The target was the PTS sugar transporter subunit IIA from Lactobacillus crispatus.

Target sequence: FLRLSTLFDGKLIYLLKDKLTKEKVLDLMIDDLEKYHYVESDFRDNVYKREDLYSTAIGGGIAIPHPIKYAATQSKVSFARLNEPIKWDDKNMINVIKLRN

Starting nanobody, numbered sequentially along the chain: QVQLQESGGGLVQAGGSLRLSCAASAAIGPFYLMGWYRQAPGKERAAAAAAKSGGGTNAADSVKGRFTISRDNAKNTVYLQMNSLKPEDTAVYYCAAFEGPDSYFLYWGQGTQVTVSS

Predicted structure:
């Protein structure tokens, strides 16, 4: 079970002003999940394996990256808002990212 | 519970073609995303190709132009047409299905071996 109060953590909220790349944003968000011990060691690989299959852009400037299998020690959601939209795939520019472990 | 069963693998000469099938035990129309991963000897599973329920496909750069994925909802089957096969395409190919856009992998097939000889 997830409770809403345990899902959100203020240190996993990012307001990013610099222009970045898809990989740089994902890596910085994942680095923090590893640093805080919220994810298992295979989490990064599983997020990229899922993204490589089919982009997680859902329209409206939003991407929802997630792993191909559960790999969390605690369920959390990371949220980023980008001042400079970034190319996520061939069709989508993204300024909001919801990463779920 | 949905079961996925791959078929159509085998031994083929470089330059040849194979068509893989993934038959589902239930309707596939509701699945947001279905696709194929492959695992070469000594490597981790890697994405190969996928199709969304509303259309739209993706293929890994290493197979673009050579592999074509399609869904046949009437037959509850996803196909991977593999042309111009290369020895580096040798792998176990796994079918995967995802219920929603923010869902983990929910179902895997058992895998089918593809071996491409030079």
């Amino acid at each position: 079970f997830l409770r809403l109060s345990t899902l959100f953590d203020g240190k996993l909220i990012y307001l990013l002003k610099d222009k970045l790349t898809k990989e740089k944003v994902l890596d910085l968000m994942i680095d923090d999940l590893e640093k805080y011990h919220y994810v298992e060691s295979d989490f990064r690989d599983n997020v990229y394996k899922r993204e490589d299959l089919y982009s997680t852009a859902i329209g409206g400037g939003i991407a929802i990256p997630h792993p191909i299998k559960y790999a969390a020690t605690q369920s959390k959601v990371s949220f980023a808002r980008l001042n400079e939209p970034i190319k996520w795939d061939d069709k989508n520019m993204i300024n909001v990212i919801k990463l779920r472990n | 519970q949905v079961q996925l069963q791959e078929s159509g693998g085998g031994l083929v000469q470089a330059g040849g073609s194979l068509r893989l099938s993934c038959a589902a035990s239930a309707a596939i129309g509701p699945f947001y995303l279905m696709g194929w991963y492959r695992q070469a000897p000594g490597k981790e599973r890697a994405a190969a190709a996928a199709a969304k329920s509303g259309g739209g496909t993706n293929a890994a750069d290493s197979v673009k132009g050579r592999f074509t994925i399609s869904r046949d909802n009437a037959k509850n089957t996803v196909y991977l047409q593999m042309n111009s096969l290369k020895p580096e395409d040798t792998a176990v190919y796994y079918c995967a299905a995802f219920e929603g856009p923010d869902s983990y992998f929910l179902y895997w097939g058992q895998g089918t071996q593809v071996t491409v000889s030079s």

All structures and binding effects described here were computed, and none was measured.

Following G56S, the nanobody was predicted to bind about as tightly as the starting design. In CDR2, serine only grazed target Tyr54, as glycine had, although binder Asn58 lost its hydrogen bond to the backbone of target Asp52. The edit was not retained.

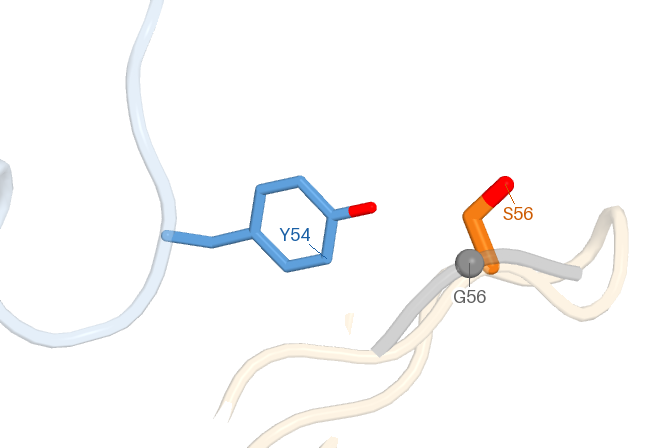
G56S beside target Tyr54, with the old side chain gray, the new one orange and target residues blue. Dashes in these pictures mark polar contacts in a single prediction; the text counts only contacts that most of the models share.

With G56L and Y104F together, the modelled complex was far less stable and had no reliable binding pose. In CDR3, Tyr104 had rested against target Pro67 and Tyr70 and hydrogen-bonded to the backbone of Asn101. Phenylalanine lacks the hydroxyl for that bond, while leucine added bulk near target Tyr54, so either edit could have been responsible.

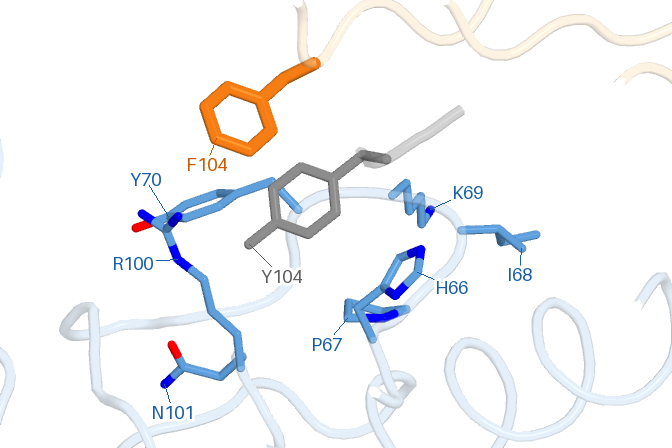
Y104F, laid onto the earlier design's pose, with target His66 to Tyr70, Arg100 and Asn101.

The next design carried A50M, which was predicted to be strongly destabilizing for binding. Ala50 in CDR2 had sat against target Leu53 and Tyr54, but the methionine design could not be placed with confidence. The space probably could not accommodate a longer side chain.

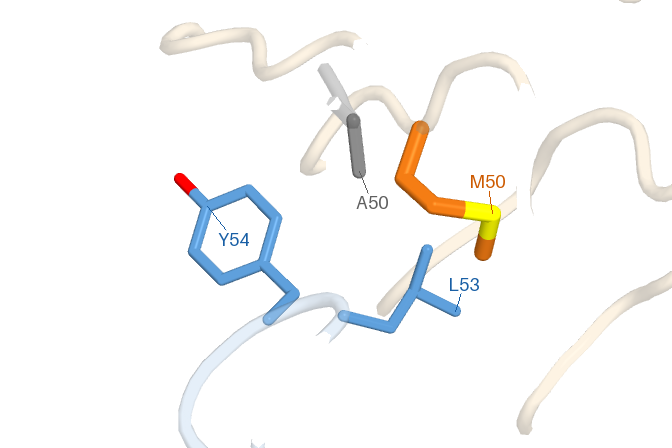
A50M with target Leu53 and Tyr54.

Evaluated alone, G56F gave a large predicted loss. Glycine's light contact with target Tyr54 gave way to no dependable pose at all. Together with the serine and leucine designs, this suggested that position 56 tolerated only small residues.

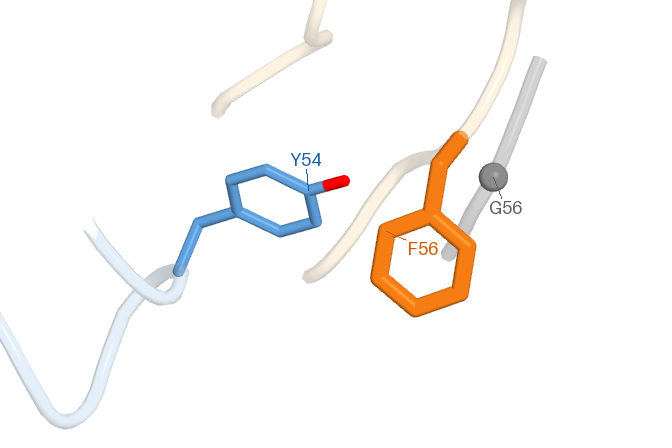
G56F beside target Tyr54.

The pair G54D and L106A helped binding in the prediction. Binder position 54 in CDR2 made no consistent target contact before or after. In CDR3, Ala106 brushed target Ile68, which leucine had not steadily reached, and framework Tyr37 and Trp108 also came against Ile68. Removing bulk may have let this hydrophobic residue approach, but the edits were not tested separately. Both were carried forward in what became the best design so far.

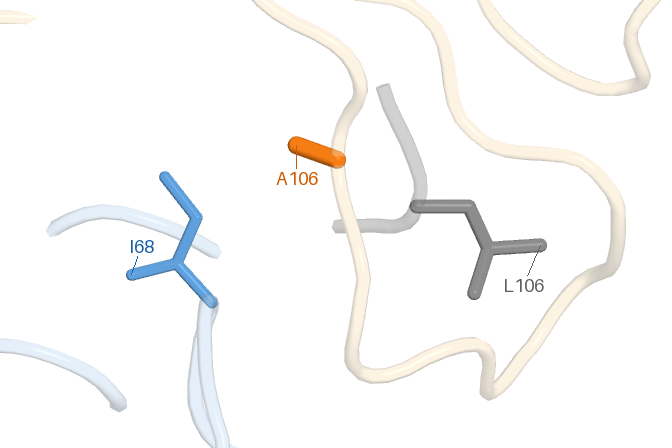
L106A near target Ile68.

The computed verdict on F98M was reduced binding relative to that design. Phe98 in CDR3 had contacted target Arg50, Leu53 and Ile68, whereas methionine kept only Arg50. Binder Ser103 and Phe105 gained backbone hydrogen bonds, but Asn58 lost its bond to target Asp52. The broad ring apparently bridged the target's helix and loop better than a flexible chain could.

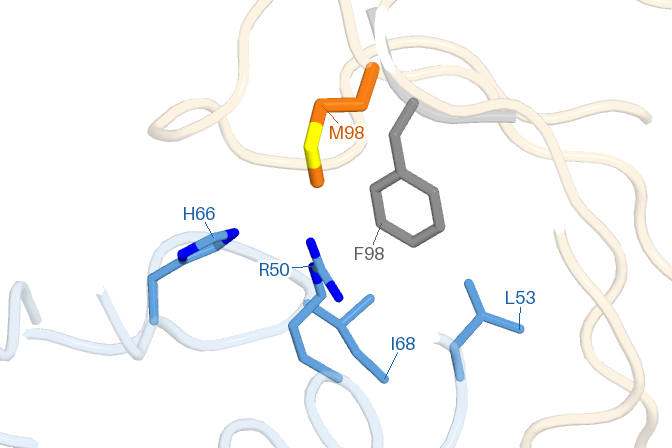
F98M with target Arg50, Leu53, His66 and Ile68.

Following N58V, the nanobody was expected to bind far less tightly. Asn58 in CDR2 had hydrogen-bonded to the backbone of target Asp52 and Leu53 while lying against Tyr54. Valine's side chain cannot form such bonds, which may explain why no credible pose emerged.

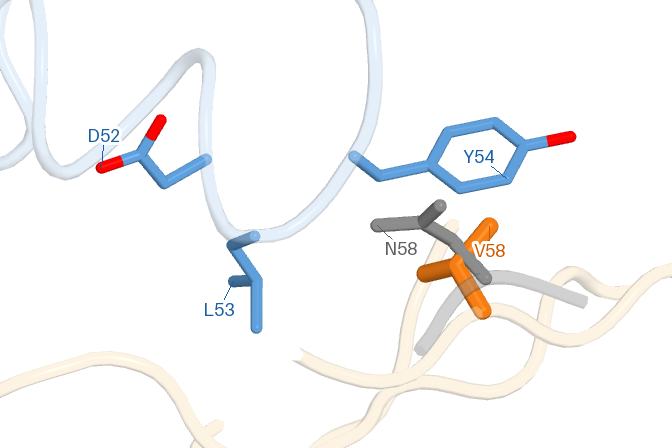
N58V with target Asp52, Leu53 and Tyr54.

After F105T, the modelled complex was far more stable. Phe105 in CDR3 had only skimmed target Ile68, but threonine bonded to that residue's backbone through both its own backbone and its side chain. Binder Ser103 gained a backbone hydrogen bond to target His66, and Tyr104 took over contact with Ile68 from Tyr37 and Trp108. A small polar residue apparently let CDR3 pair closely with the target loop. The edit joined G54D and L106A in the best design so far.

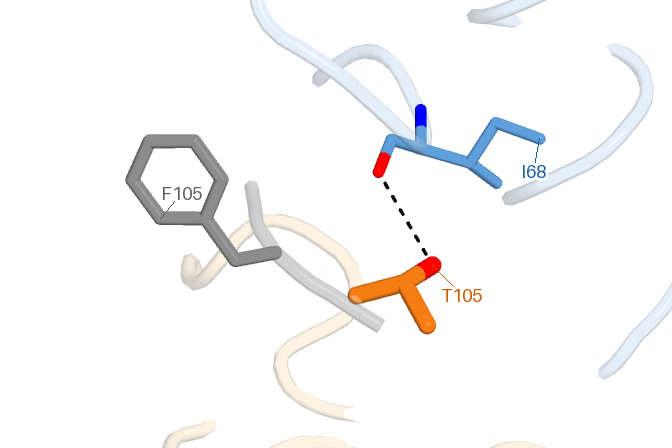
F105T beside target Ile68.

S103G, made on this new background, was predicted to destabilize binding. The backbone hydrogen bond from binder Ser103 to target His66 gave way to faint contact with His66 and Tyr70. Binder Tyr104 also left target Pro67, Ile68 and Lys69, although Asp102 gained a backbone bond to Tyr70. Glycine's flexibility may have loosened CDR3.

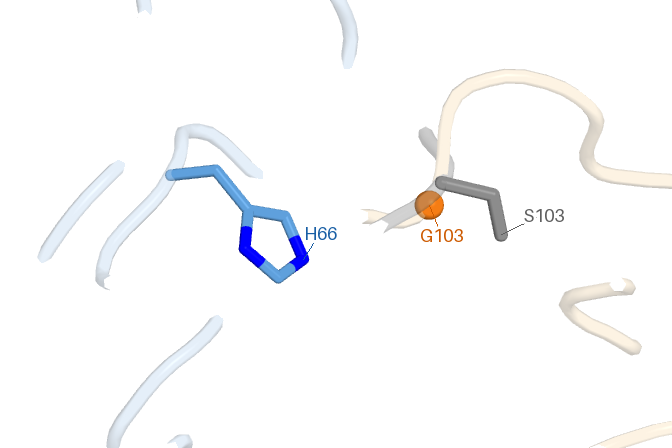
S103G beside target His66.

For L33A, the computed result was a large loss. Leu33 in CDR1 had nestled against target Leu53 and Tyr54, and with alanine the pose became uncertain. Shortening the side chain probably left a gap over this hydrophobic patch.

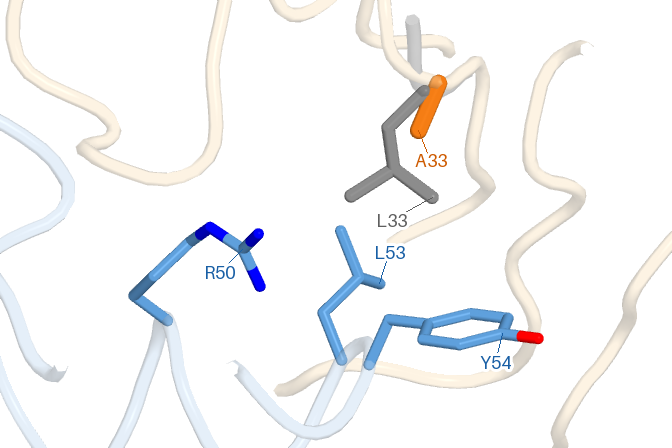
L33A, laid onto the earlier design's pose, with target Arg50, Leu53 and Tyr54.

T105Y hurt binding in the prediction. Tyrosine lost threonine's hydrogen bonds to target Ile68 and met it only lightly. Binder Tyr104 gained a backbone bond to target Lys69 but no longer lay closely against Lys69 or Ile68. A hydroxyl on a long aromatic side chain seemed a poor substitute for one near the backbone.

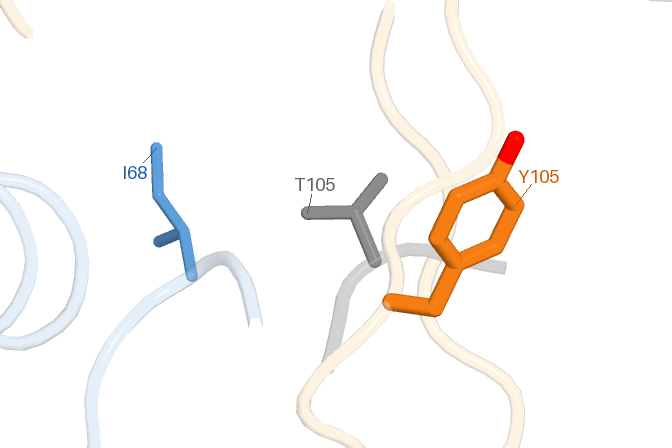
T105Y beside target Ile68.

The modelled verdict on A50F was sharply reduced binding. Binder Ala50 had fitted against target Leu53, but phenylalanine yielded no trustworthy arrangement of the complex. As with methionine, crowding was the likely cause, despite the hydrophobic surroundings.

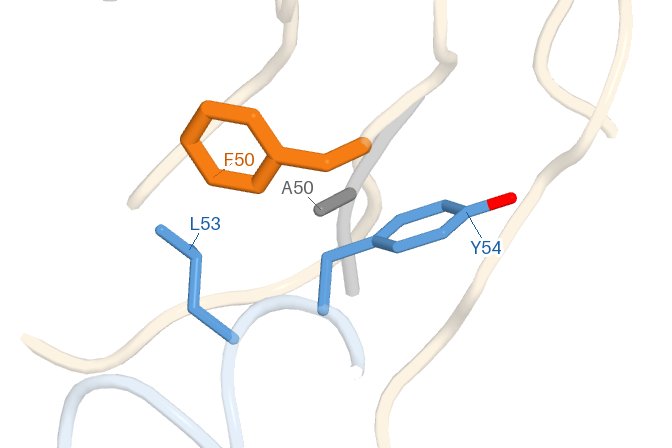
A50F with target Leu53 and Tyr54.

Following D102E and Y104L, the nanobody was predicted to bind less tightly than the best design so far. Binder Asp102 had formed a salt bridge with target Arg100, whereas the longer glutamate paired with Lys98 and touched Ile64 and His66. Binder Tyr104 had spanned target Pro67 to Tyr70 and bonded to Asn101, but leucine kept only Tyr70. The hydrogen bonds from binder Ser103 and Thr105 also disappeared. Losing the ring plausibly unseated CDR3, though neither edit was isolated.

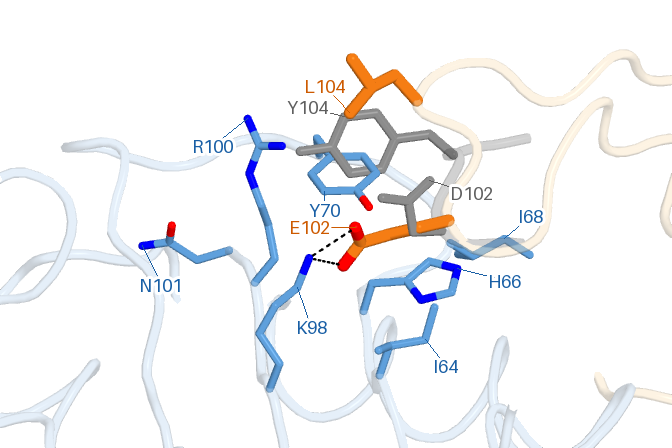
D102E and Y104L with target Ile64, His66, Ile68, Tyr70, Lys98, Arg100 and Asn101.

With L33V and S103G, the computed complex was less stable. Binder Val33 kept leucine's contact with target Tyr54 but lost Leu53. Gly103 again lacked the bond to target His66, and binder Tyr104 withdrew from target Pro67 to Lys69. Because S103G had been unfavorable alone, valine's share was unclear, but the pose survived here as it had not with Ala33.

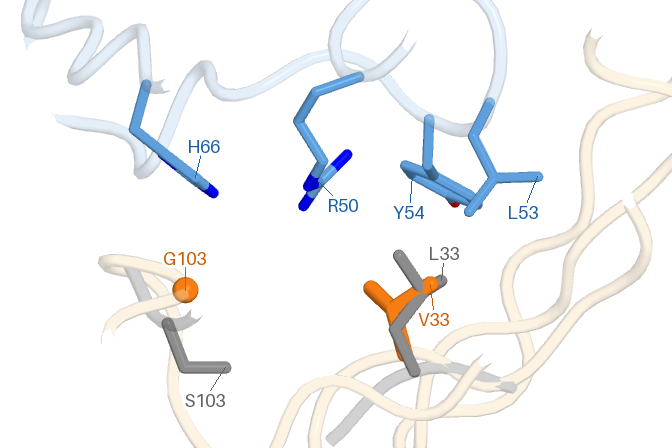
L33V and S103G with target Arg50, Leu53, Tyr54 and His66.

A design combining I28T and T105F was predicted to be destabilizing for binding. Position 28 in CDR1 had no lasting target contact with either residue. Restoring binder Phe105 removed the hydrogen bonds to target Ile68, and Tyr104 lost its contact there too. Given the earlier gain from F105T alone, the reversal was the likelier cause.

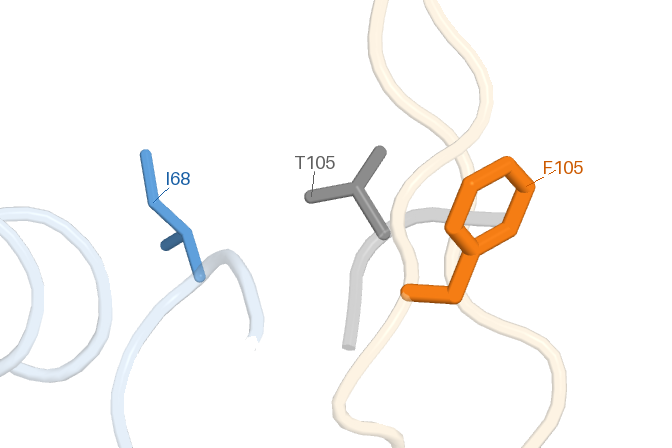
T105F beside target Ile68.

K52A together with T105F produced a predicted loss. In CDR2, Ala52 still lay against target Tyr54, as lysine had. Phe105, however, made no persistent target contact, and binder Tyr104 shifted from target Ile68 and Lys69 toward His66. A new backbone bond from binder Pro101 to target Arg50 apparently did not compensate. The effect of K52A itself remained unresolved.

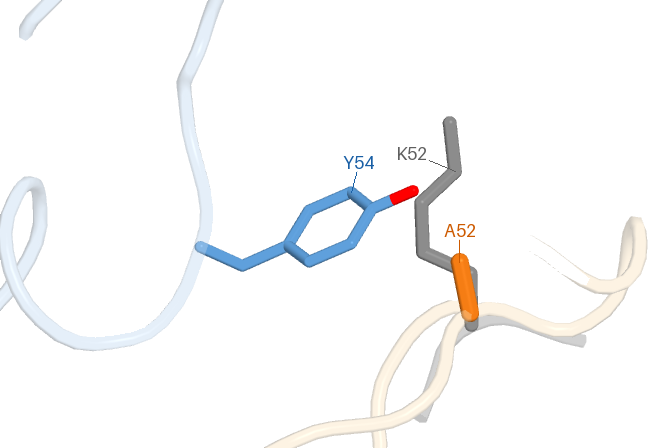
K52A beside target Tyr54.

S103A with Y104L hurt predicted binding severely. Binder Ala103 lacked serine's backbone bond to target His66, Leu104 retained only target Tyr70, and Thr105 lost its bonds to Ile68. Binder Glu44 also came near the like-charged target Asp45. The CDR3 losses resembled those of the earlier Leu104 design, so the contacts did not fully explain the larger penalty.

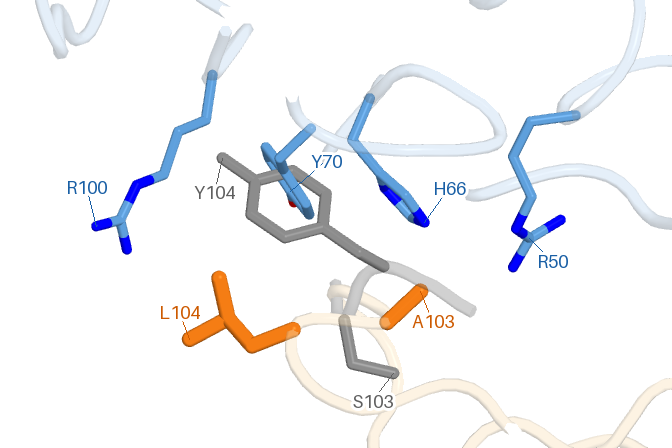
S103A and Y104L, with the old binder laid onto the new pose, near target Arg50, His66, Tyr70 and Arg100.

The best design overall carried G54D, F105T and L106A. It had a confidently modelled interface and was predicted to bind far better than the starting nanobody.

Final sequence: QVQLQESGGGLVQAGGSLRLSCAASAAIGPFYLMGWYRQAPGKERAAAAAAKSDGGTNAADSVKGRFTISRDNAKNTVYLQMNSLKPEDTAVYYCAAFEGPDSYTAYWGQGTQVTVSS

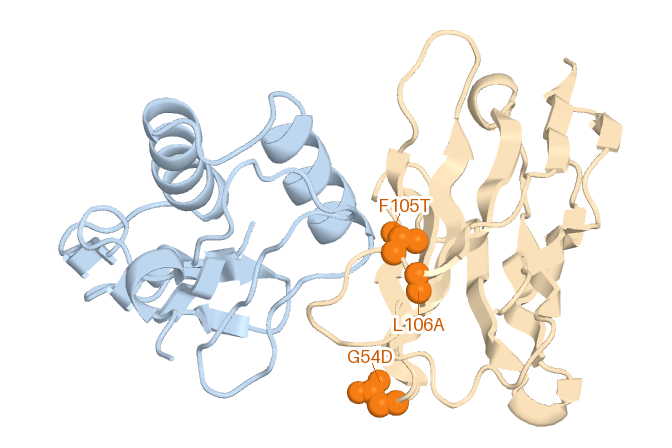
The final complex, with the target pale blue, the binder pale orange and side chains that differ from the start as orange spheres.

The predictions favored a binder that engaged two regions of this target. Around target Lys49 to Tyr54, they favored leucine at binder position 33 and phenylalanine at 98 for hydrophobic cover, a small alanine at 50, and asparagine at 58 to bond with the target backbone. Framework Tyr37, Glu44 and Ala47 completed this side, with Glu44 forming a salt bridge to target Lys49.

Along the target loop from His66 to Tyr70, the predictions favored backbone hydrogen bonding, with serine at binder position 103 and, most clearly, threonine at 105. These flanked the broadly contacting Tyr104, while Asp102 paired with target Arg100. Asp54 and Ala106 in the binder were supported only as a pair. The changes to avoid, by these predictions, were bulk at 50 or 56, alanine at 33, valine at 58, methionine at 98, glycine at 103, aromatic rings at 105 and, less certainly, any replacement of Tyr104.